User: The target is a bacterial PqqD family chaperone involved in lasso peptide biosynthesis. Where does this 83-residue minibinder meet it?

Target sequence: MTRKLAIYQASNVVAVKDQVSSDLEGESVILHLKSGTYYGLNDVGASIWNLIQEPKKVSELREAILEEYEVEPEQCEREILELLQQLAAKELIEVKNEAVV

Starting binder: SRYRGLILFLFIQAVGPELAEQGEEPSDEEILALFEEFLNSEERRELLAEYADVLKYPYWIIESEAGGYPPEVAEILEVFANQ

Predicted complex (target, then binder):
């Protein structure tokens, strides 16, 4: 049994390297090279996917989406976290939680 | 136009198995021509209709059926990444 990492506002997320993707007019198609499964994302999901090609905090994603789209902040936060959980479950992202040492 | 990424997803679903069965690597021009044909096809309309309920939601992620056509899918994605 594998435990999933919790995803918080301060978590850093980044897309895995072992994938190929294309953004077509604000929507994305992603091929996970190891599994051979491919995925489609709508415009909001594609915006998040494009942002996390470099490491980003979840809070940065929230700010970017709220700036670009007219959505309720609390719903936006829940839906971003839900999407990130799905991406993590599909092994499309890495999640890092920094600890205070 | 709207839903071009979803249409690309559906195009790969429709054409990928045929390309894999043939075993030939299509040229970029062949891929683009097939995509234009798909855009205007009844098949595109039928496949889009299967996703109508998903498209009502403000966020969606859709997943292909199991089974890999990674060489063909990757080639197609690279063509559209360079557009």
């Amino acid at each position: 049994m594998t435990r999933k990492l919790a995803i918080y506002q301060a978590s850093n997320v980044v897309a895995v390297k072992d994938q190929v993707s294309s953004d077509l007019e604000g929507e994305s198609v992603i091929l996970h090279l190891k599994s051979g499964t491919y995925y489609g994302l709508n415009d909001v999901g594609a915006s998040i996917w494009n942002l996390i090609q470099e490491p980003k905090k979840v809070s940065e994603l929230r700010e970017a989406i709220l700036e670009e789209y007219e959505v309720e902040p609390e719903q936006c936060e829940r839906e971003i976290l839900e999407l990130l959980q799905q991406l993590a479950a599909k092994e499309l992202i890495e999640v890092k939680n920094e600890a205070v040492v | 136009s709207r839903y071009r990424g979803l249409i690309l997803f559906l195009f790969i679903q429709a054409v990928g198995p045929e390309l894999a069965e043939q075993g030939e690597e299509p040229s970029d021009e062949e891929i683009l021509a097939l995509f234009e044909e798909f855009l205007n096809s009844e098949e595109r309309r039928e496949l889009l209709a299967e996703y109508a309920d998903v498209l009502k939601y403000p966020y969606w992620i859709i997943e292909s059926e199991a089974g890999g056509y990674p060489p063909e899918v990757a080639e197609i994605l690279e063509v559209f990444a360079n557009q």

Reply: The site spans the target's strands, including V20 to L31 and G36 to L41, adjoining loops, and helical residues such as V44, E79 and K90. Every structure and binding outcome here is a prediction from a modelled interface, with nothing measured. Each round is compared with the parent sequence, meaning the best design so far.

User: Is L8Y expected to enhance or reduce affinity?

Reply: It is expected to reduce it greatly. L8, in the binder's first helix, rests against target L24 and V29. With tyrosine, no reliable complex emerges, suggesting that this nonpolar patch accommodates a large, hydroxyl-bearing ring poorly.

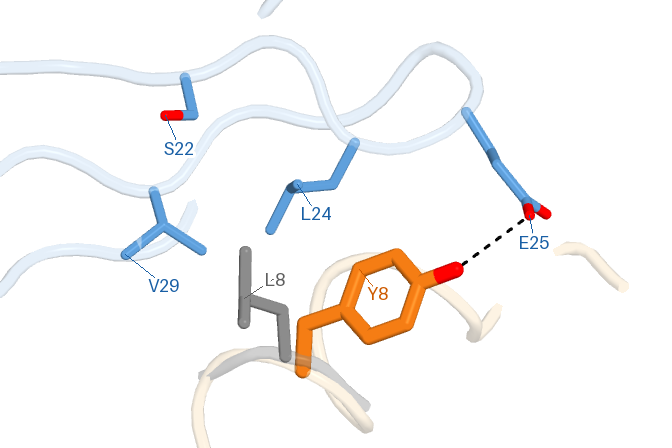
L8Y is shown with the old side chain gray, the new one orange, and target S22, L24, E25 and V29 blue. In every panel, a dashed line is a polar contact in that particular model; a bond that most other predictions lack is treated as absent in the text.

User: If we introduce Y59K, should we expect improvement?

Reply: No, expect a steep decline. The binder's loop residue Y59 lies against target V44 and E79. Lysine could in principle pair with that glutamate, but the variant has no dependable placement, so the ring's broad surface may matter more.

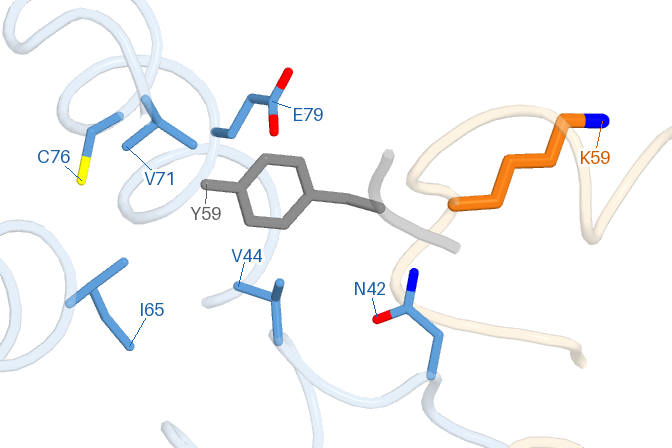
Y59K is shown near target N42, V44 and E79.

User: With G5K+E63T+L77Q, how would the binder fare?

Reply: Likely far worse than the parent sequence. There, loop residue G5 has a backbone hydrogen bond to target E27, strand residue E63 forms a salt bridge with target K90, and L77 in the fourth helix covers target V20, S22, V29 and L31. The variant's position is uncertain, and no single replacement can be blamed.

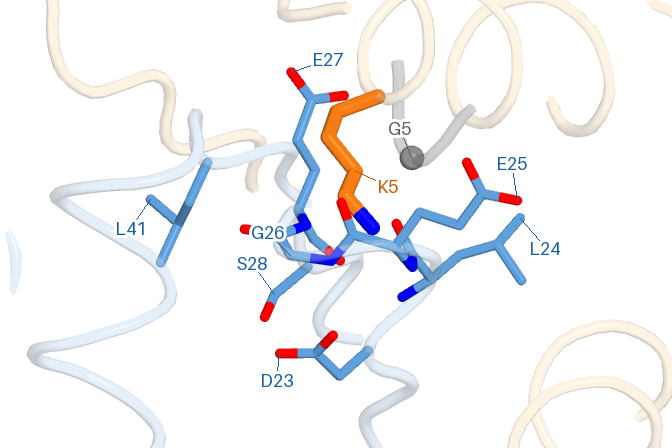
G5K is overlaid on the parent's pose near target L24, E25 and E27.

User: Imagine changing only V73R. How would affinity compare?

Reply: Predicted affinity is much lower. V73, in the binder's fourth helix, nestles against target L31 and Y38. Arginine yields no convincing complex, plausibly because a long, charged side chain fits this hydrophobic spot badly.

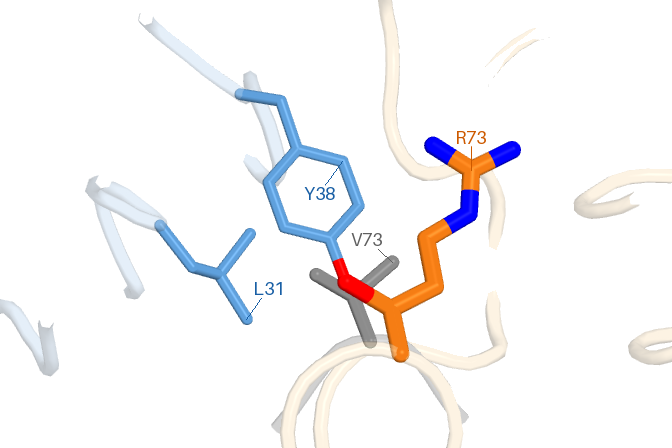
V73R is shown beside target L31 and Y38.

User: True or false: L77V changes binding very little.

Reply: False; predicted binding deteriorates. Valine keeps target V20 and picks up S21, but gives up S22, V29 and L31, probably for lack of reach. Elsewhere, binder R4 loses its salt bridge with target E25, and binder V73 separates from target L31.

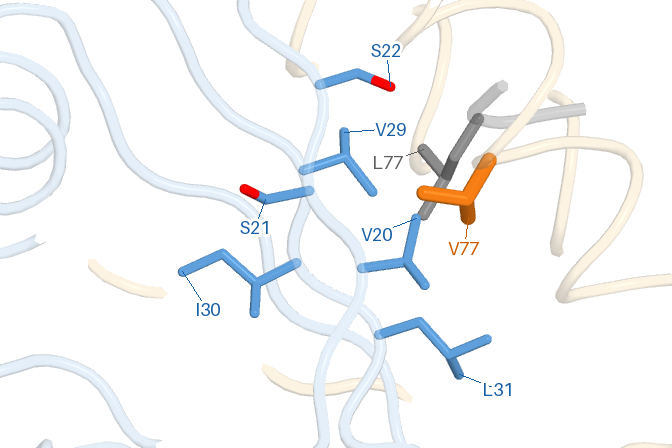
L77V is shown with target V20, S21, S22, V29 and L31.

User: Would you expect W60Y to help engagement?

Reply: No, it should hinder it. The binder's loop residue W60 contacts target E27, G40, L41 and N42, and shares a backbone hydrogen bond with N42. Tyrosine retains only the packing against L41 and N42; the different ring may seat the loop less favorably.

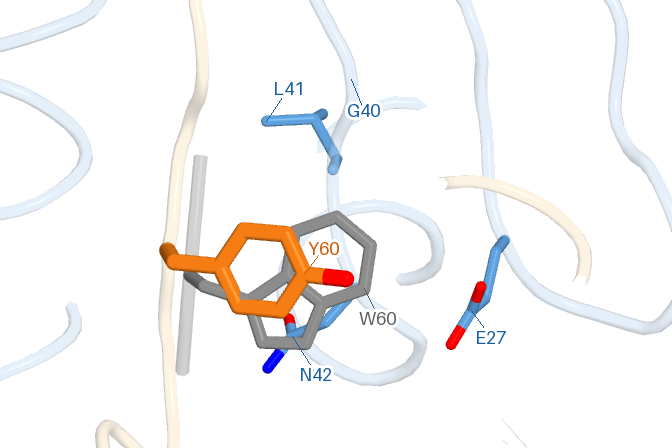
W60Y is shown with target E27, G40, L41 and N42.

User: Should L77N raise or lower affinity?

Reply: It is expected to lower it sharply, leaving no trustworthy bound arrangement. Asparagine is close to leucine in size, but its polar amide is probably costly to bury against target V20, V29 and L31.

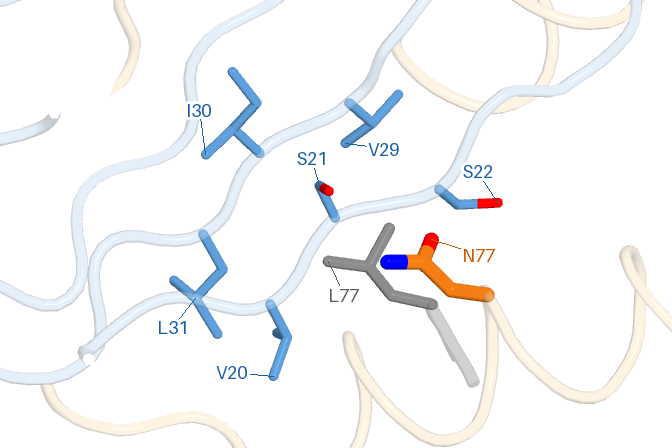
L77N is shown near target V20, S22, V29 and L31.

User: If we introduce A74G, should the binder improve?

Reply: No, expect a decline. Either residue merely grazes target L31, so the contacts do not explain it. Glycine's flexibility may destabilize the binder's fourth helix.

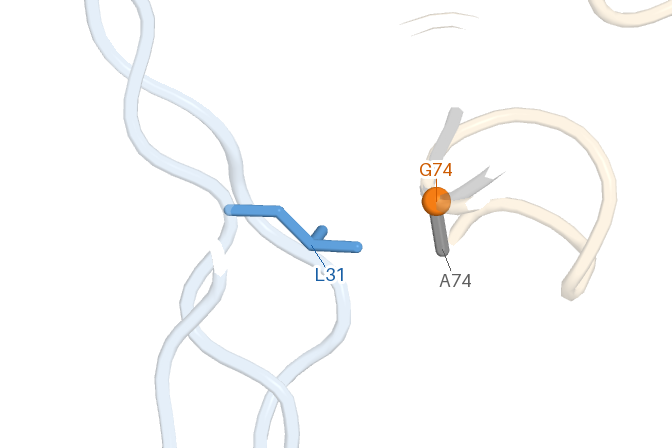
A74G is shown beside target L31.

User: Were the binder to carry G5Y, how would it fare?

Reply: Likely far worse. Glycine's backbone bonds to target E27, whereas the tyrosine variant cannot be placed with confidence. This loop may need glycine's small size or unusual backbone angles.

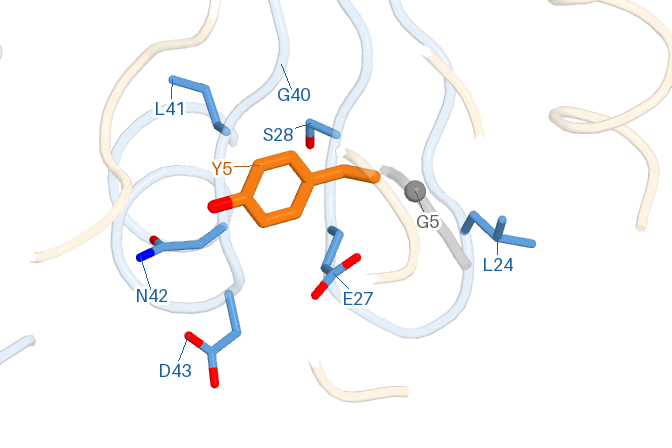
G5Y is shown near target L24, E27 and N42.

User: Imagine a version differing only by P58A. How does its affinity compare?

Reply: It is predicted to be far lower, with no clear docking geometry. The binder's P58 makes a backbone hydrogen bond to target N42. Alanine could do that too, so proline's contribution may be to stiffen the loop.

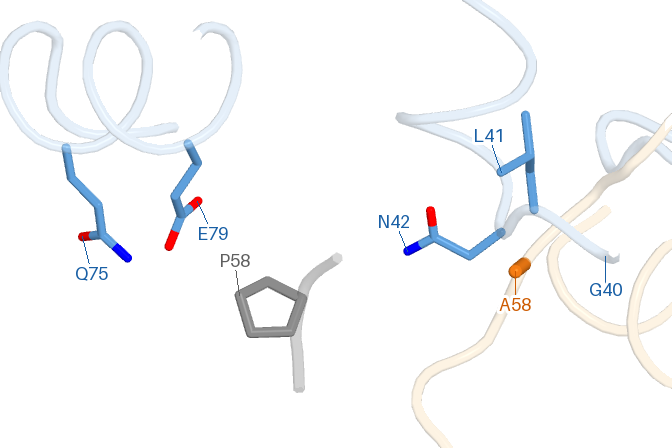
P58A is overlaid on the parent's pose near target L41, N42 and E79.

User: True or false: E21A makes little difference to binding.

Reply: False; predicted binding improves, and E21A enters the parent sequence. Neither residue at this first-helix position holds a lasting target contact, although binder Y59 now reaches target L83. The benefit seems indirect, perhaps through alanine's preference for helices.

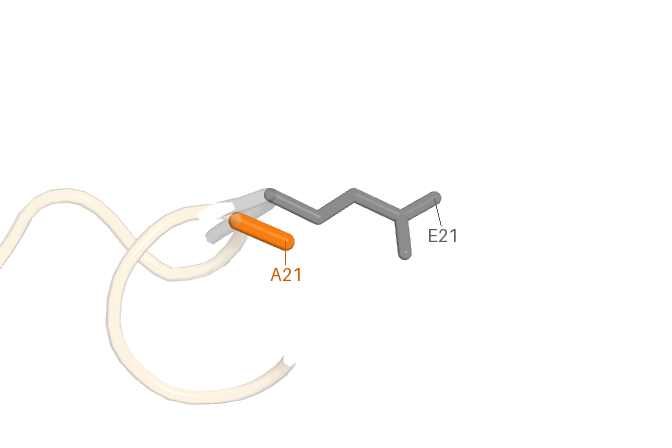
E21A is shown with no target residue close enough to draw.

User: Would L77Y help the binder engage?

Reply: No, it should hinder it severely. Leucine's fit against target V20, S22, V29 and L31 gives way to an unreliable complex. Tyrosine offers more surface, but its rigid ring probably crowds this spot.

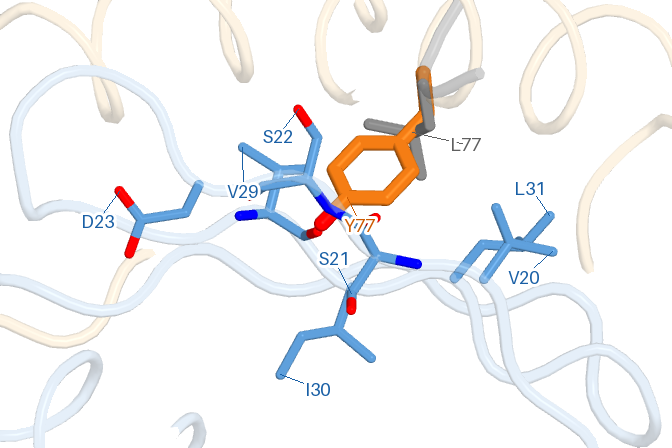
L77Y is overlaid on the parent's pose near target V20, S22, V29 and L31.

User: Is G5R expected to strengthen or weaken binding?

Reply: It is expected to weaken it greatly, with no settled placement. Arginine might seem suited to the target's acidic E25 and E27, yet it fares like tyrosine. That again suggests the backbone approach to E27 depends on glycine.

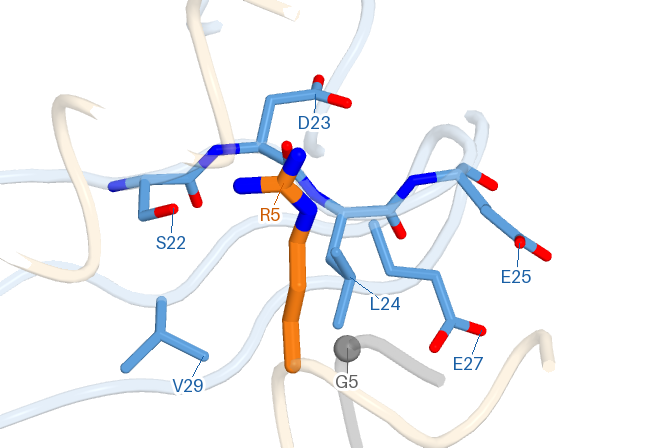
G5R is overlaid on the parent's pose near target D23, E25 and E27.

User: If we introduce P70E, should we expect improvement?

Reply: Yes, a large improvement is expected, and P70E is carried forward. At the start of the binder's fourth helix, proline only brushes target L31, while glutamate rests against target G36. No salt bridge appears for it, so the gain may reflect a freer backbone and better local fit.

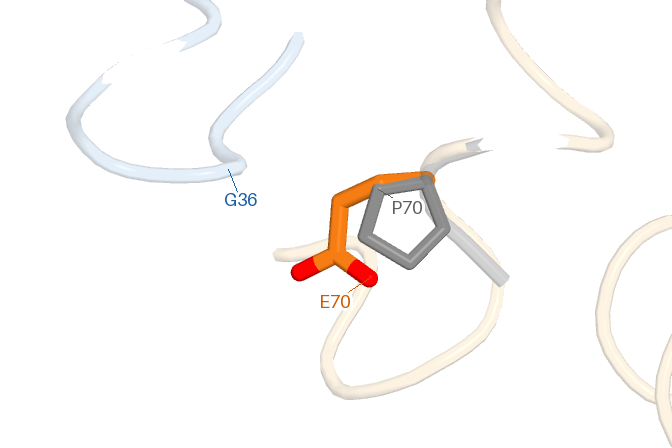
P70E is shown beside target G36.

User: How would a binder carrying L77T fare?

Reply: Likely far worse than the parent sequence, with no credible bound structure. Threonine is short like valine and also polar, probably a double handicap where leucine covers target V20, V29 and L31.

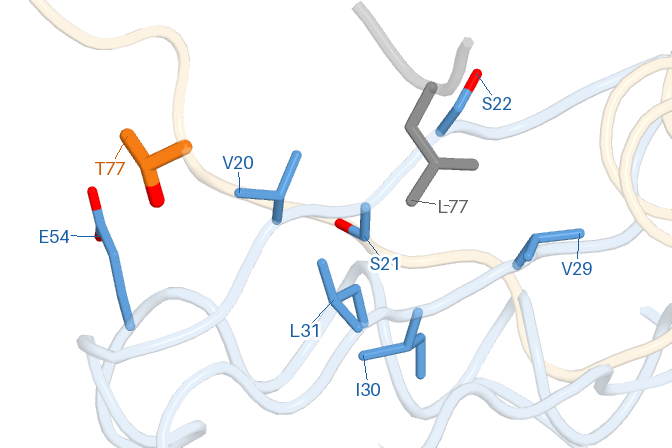
L77T is overlaid on the parent's pose near target V20, S22, V29 and L31.

User: Imagine W60G+S64K+P71E together. How would affinity compare?

Reply: Predicted affinity is higher, and all three join the parent sequence. Binder G60 gives up tryptophan's packing but keeps the backbone bonds to target N42. Strand residue K64 preserves serine's backbone pairing and contact with target Y38, and position 71 in the fourth helix still has no persistent contact.

Binder P58 loses its bond to target N42, while binder L6 settles against target E27, G40 and N42. L6 may be filling space that glycine vacates and tyrosine would not, but no replacement can be credited alone.

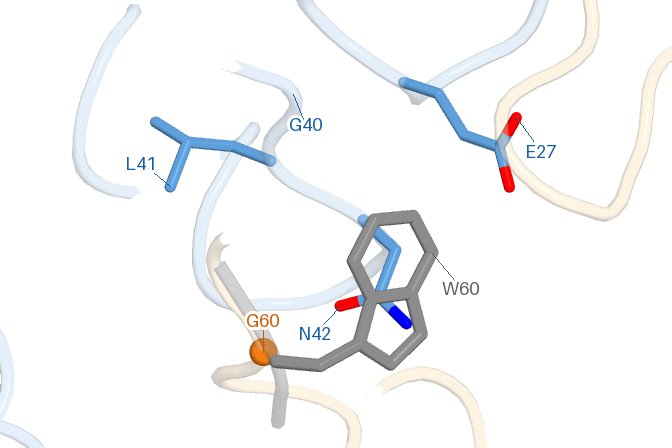
W60G is shown with target E27, G40, L41 and N42.

User: True or false: I7D+Y59R+I62V leaves binding nearly unchanged.

Reply: False; modelled binding weakens. Binder R59 gains a salt bridge with target E79 and keeps V44, but loses tyrosine's contacts with I48 and I80. Backbone bonds from binder P58 to target V44 and G45 vanish, as does part of binder G60's bonding to target N42.

In the first helix, D7 loses isoleucine's faint contact with target L24 and E27, while strand residue V62 still pairs with target G40. The disturbed loop is a plausible cause, though this round does not isolate it.

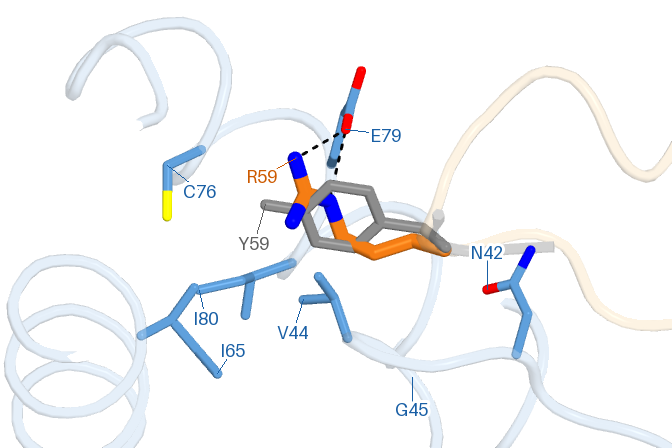
Y59R is shown near target V44, G45, E79 and I80.

User: Would you expect E65T to help engagement?

Reply: No, predicted engagement seems unaffected, so the parent sequence stays. On the binder's strand, glutamate skims target G36, T37 and Y38, while threonine hydrogen-bonds to T37. That bond may simply replace one with water.

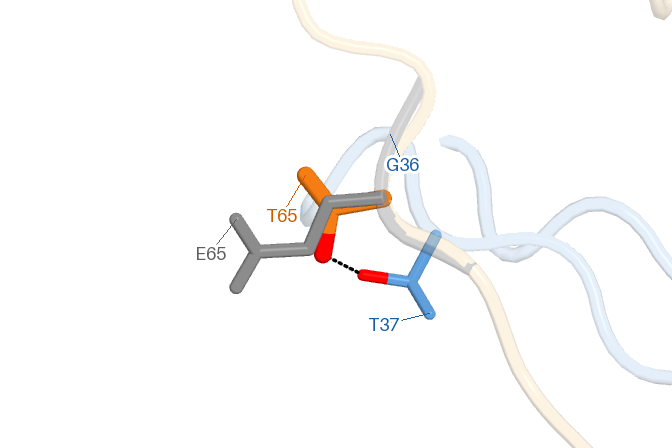
E65T is shown beside target G36 and T37.

User: Is E63I expected to enhance or reduce affinity?

Reply: It is expected to reduce it. Isoleucine still lies against target Y39 but cannot form glutamate's salt bridge with target K90, and binder I61 loses contact with that lysine too. The negative charge probably helps hold K90 against the binder's strand.

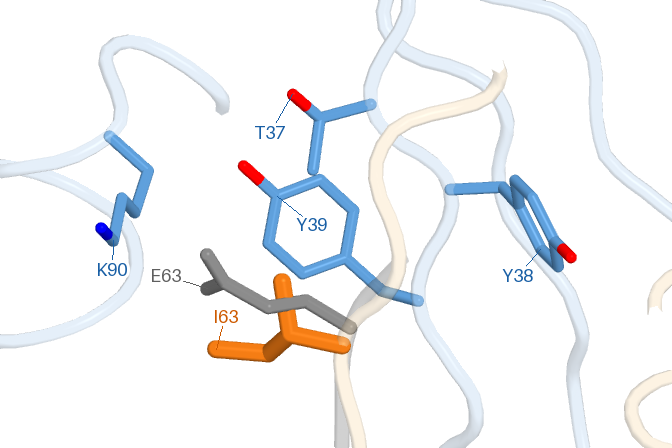
E63I is shown with target T37, Y38, Y39 and K90.

User: Which design is best overall?

Reply: The one carrying E21A+W60G+S64K+P70E+P71E, which is predicted to bind far better than the starting binder.

Final binder: SRYRGLILFLFIQAVGPELAAQGEEPSDEEILALFEEFLNSEERRELLAEYADVLKYPYGIIEKEAGGYEEEVAEILEVFANQ

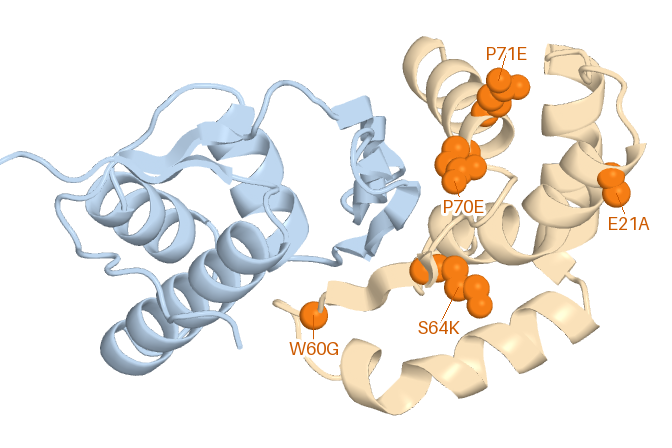
The final complex shows the target in pale blue, the binder in pale orange, and side chains that differ from the start as orange spheres.

User: What does this target want from a binder?

Reply: The predictions favor backbone pairing along the target's strand, with binder G60, I62, K64 and A66 bonding to target N42, G40, Y38 and G36, respectively. Around that, they favor closely fitted nonpolar side chains: binder L8 against target L24 and V29, V73 against target L31 and Y38, and L77 against target V20 and V29. They also prefer an aromatic Y59 against the target's helices and an acidic E63 opposite target K90.

For the binder's shape, they favor keeping G5, P58 and A74, and adopting A21 and especially E70. Glycine at binder position 60 is supported only alongside K64 and E71.

They disfavor shorter, polar or aromatic replacements for binder L77, bulky residues at 5, tyrosine at 8 or 60, positive charge at 59 or 73, and loss of the acid at 63. A new hydrogen bond or salt bridge does not ensure better predicted binding, particularly when packing or backbone pairing is lost along the way.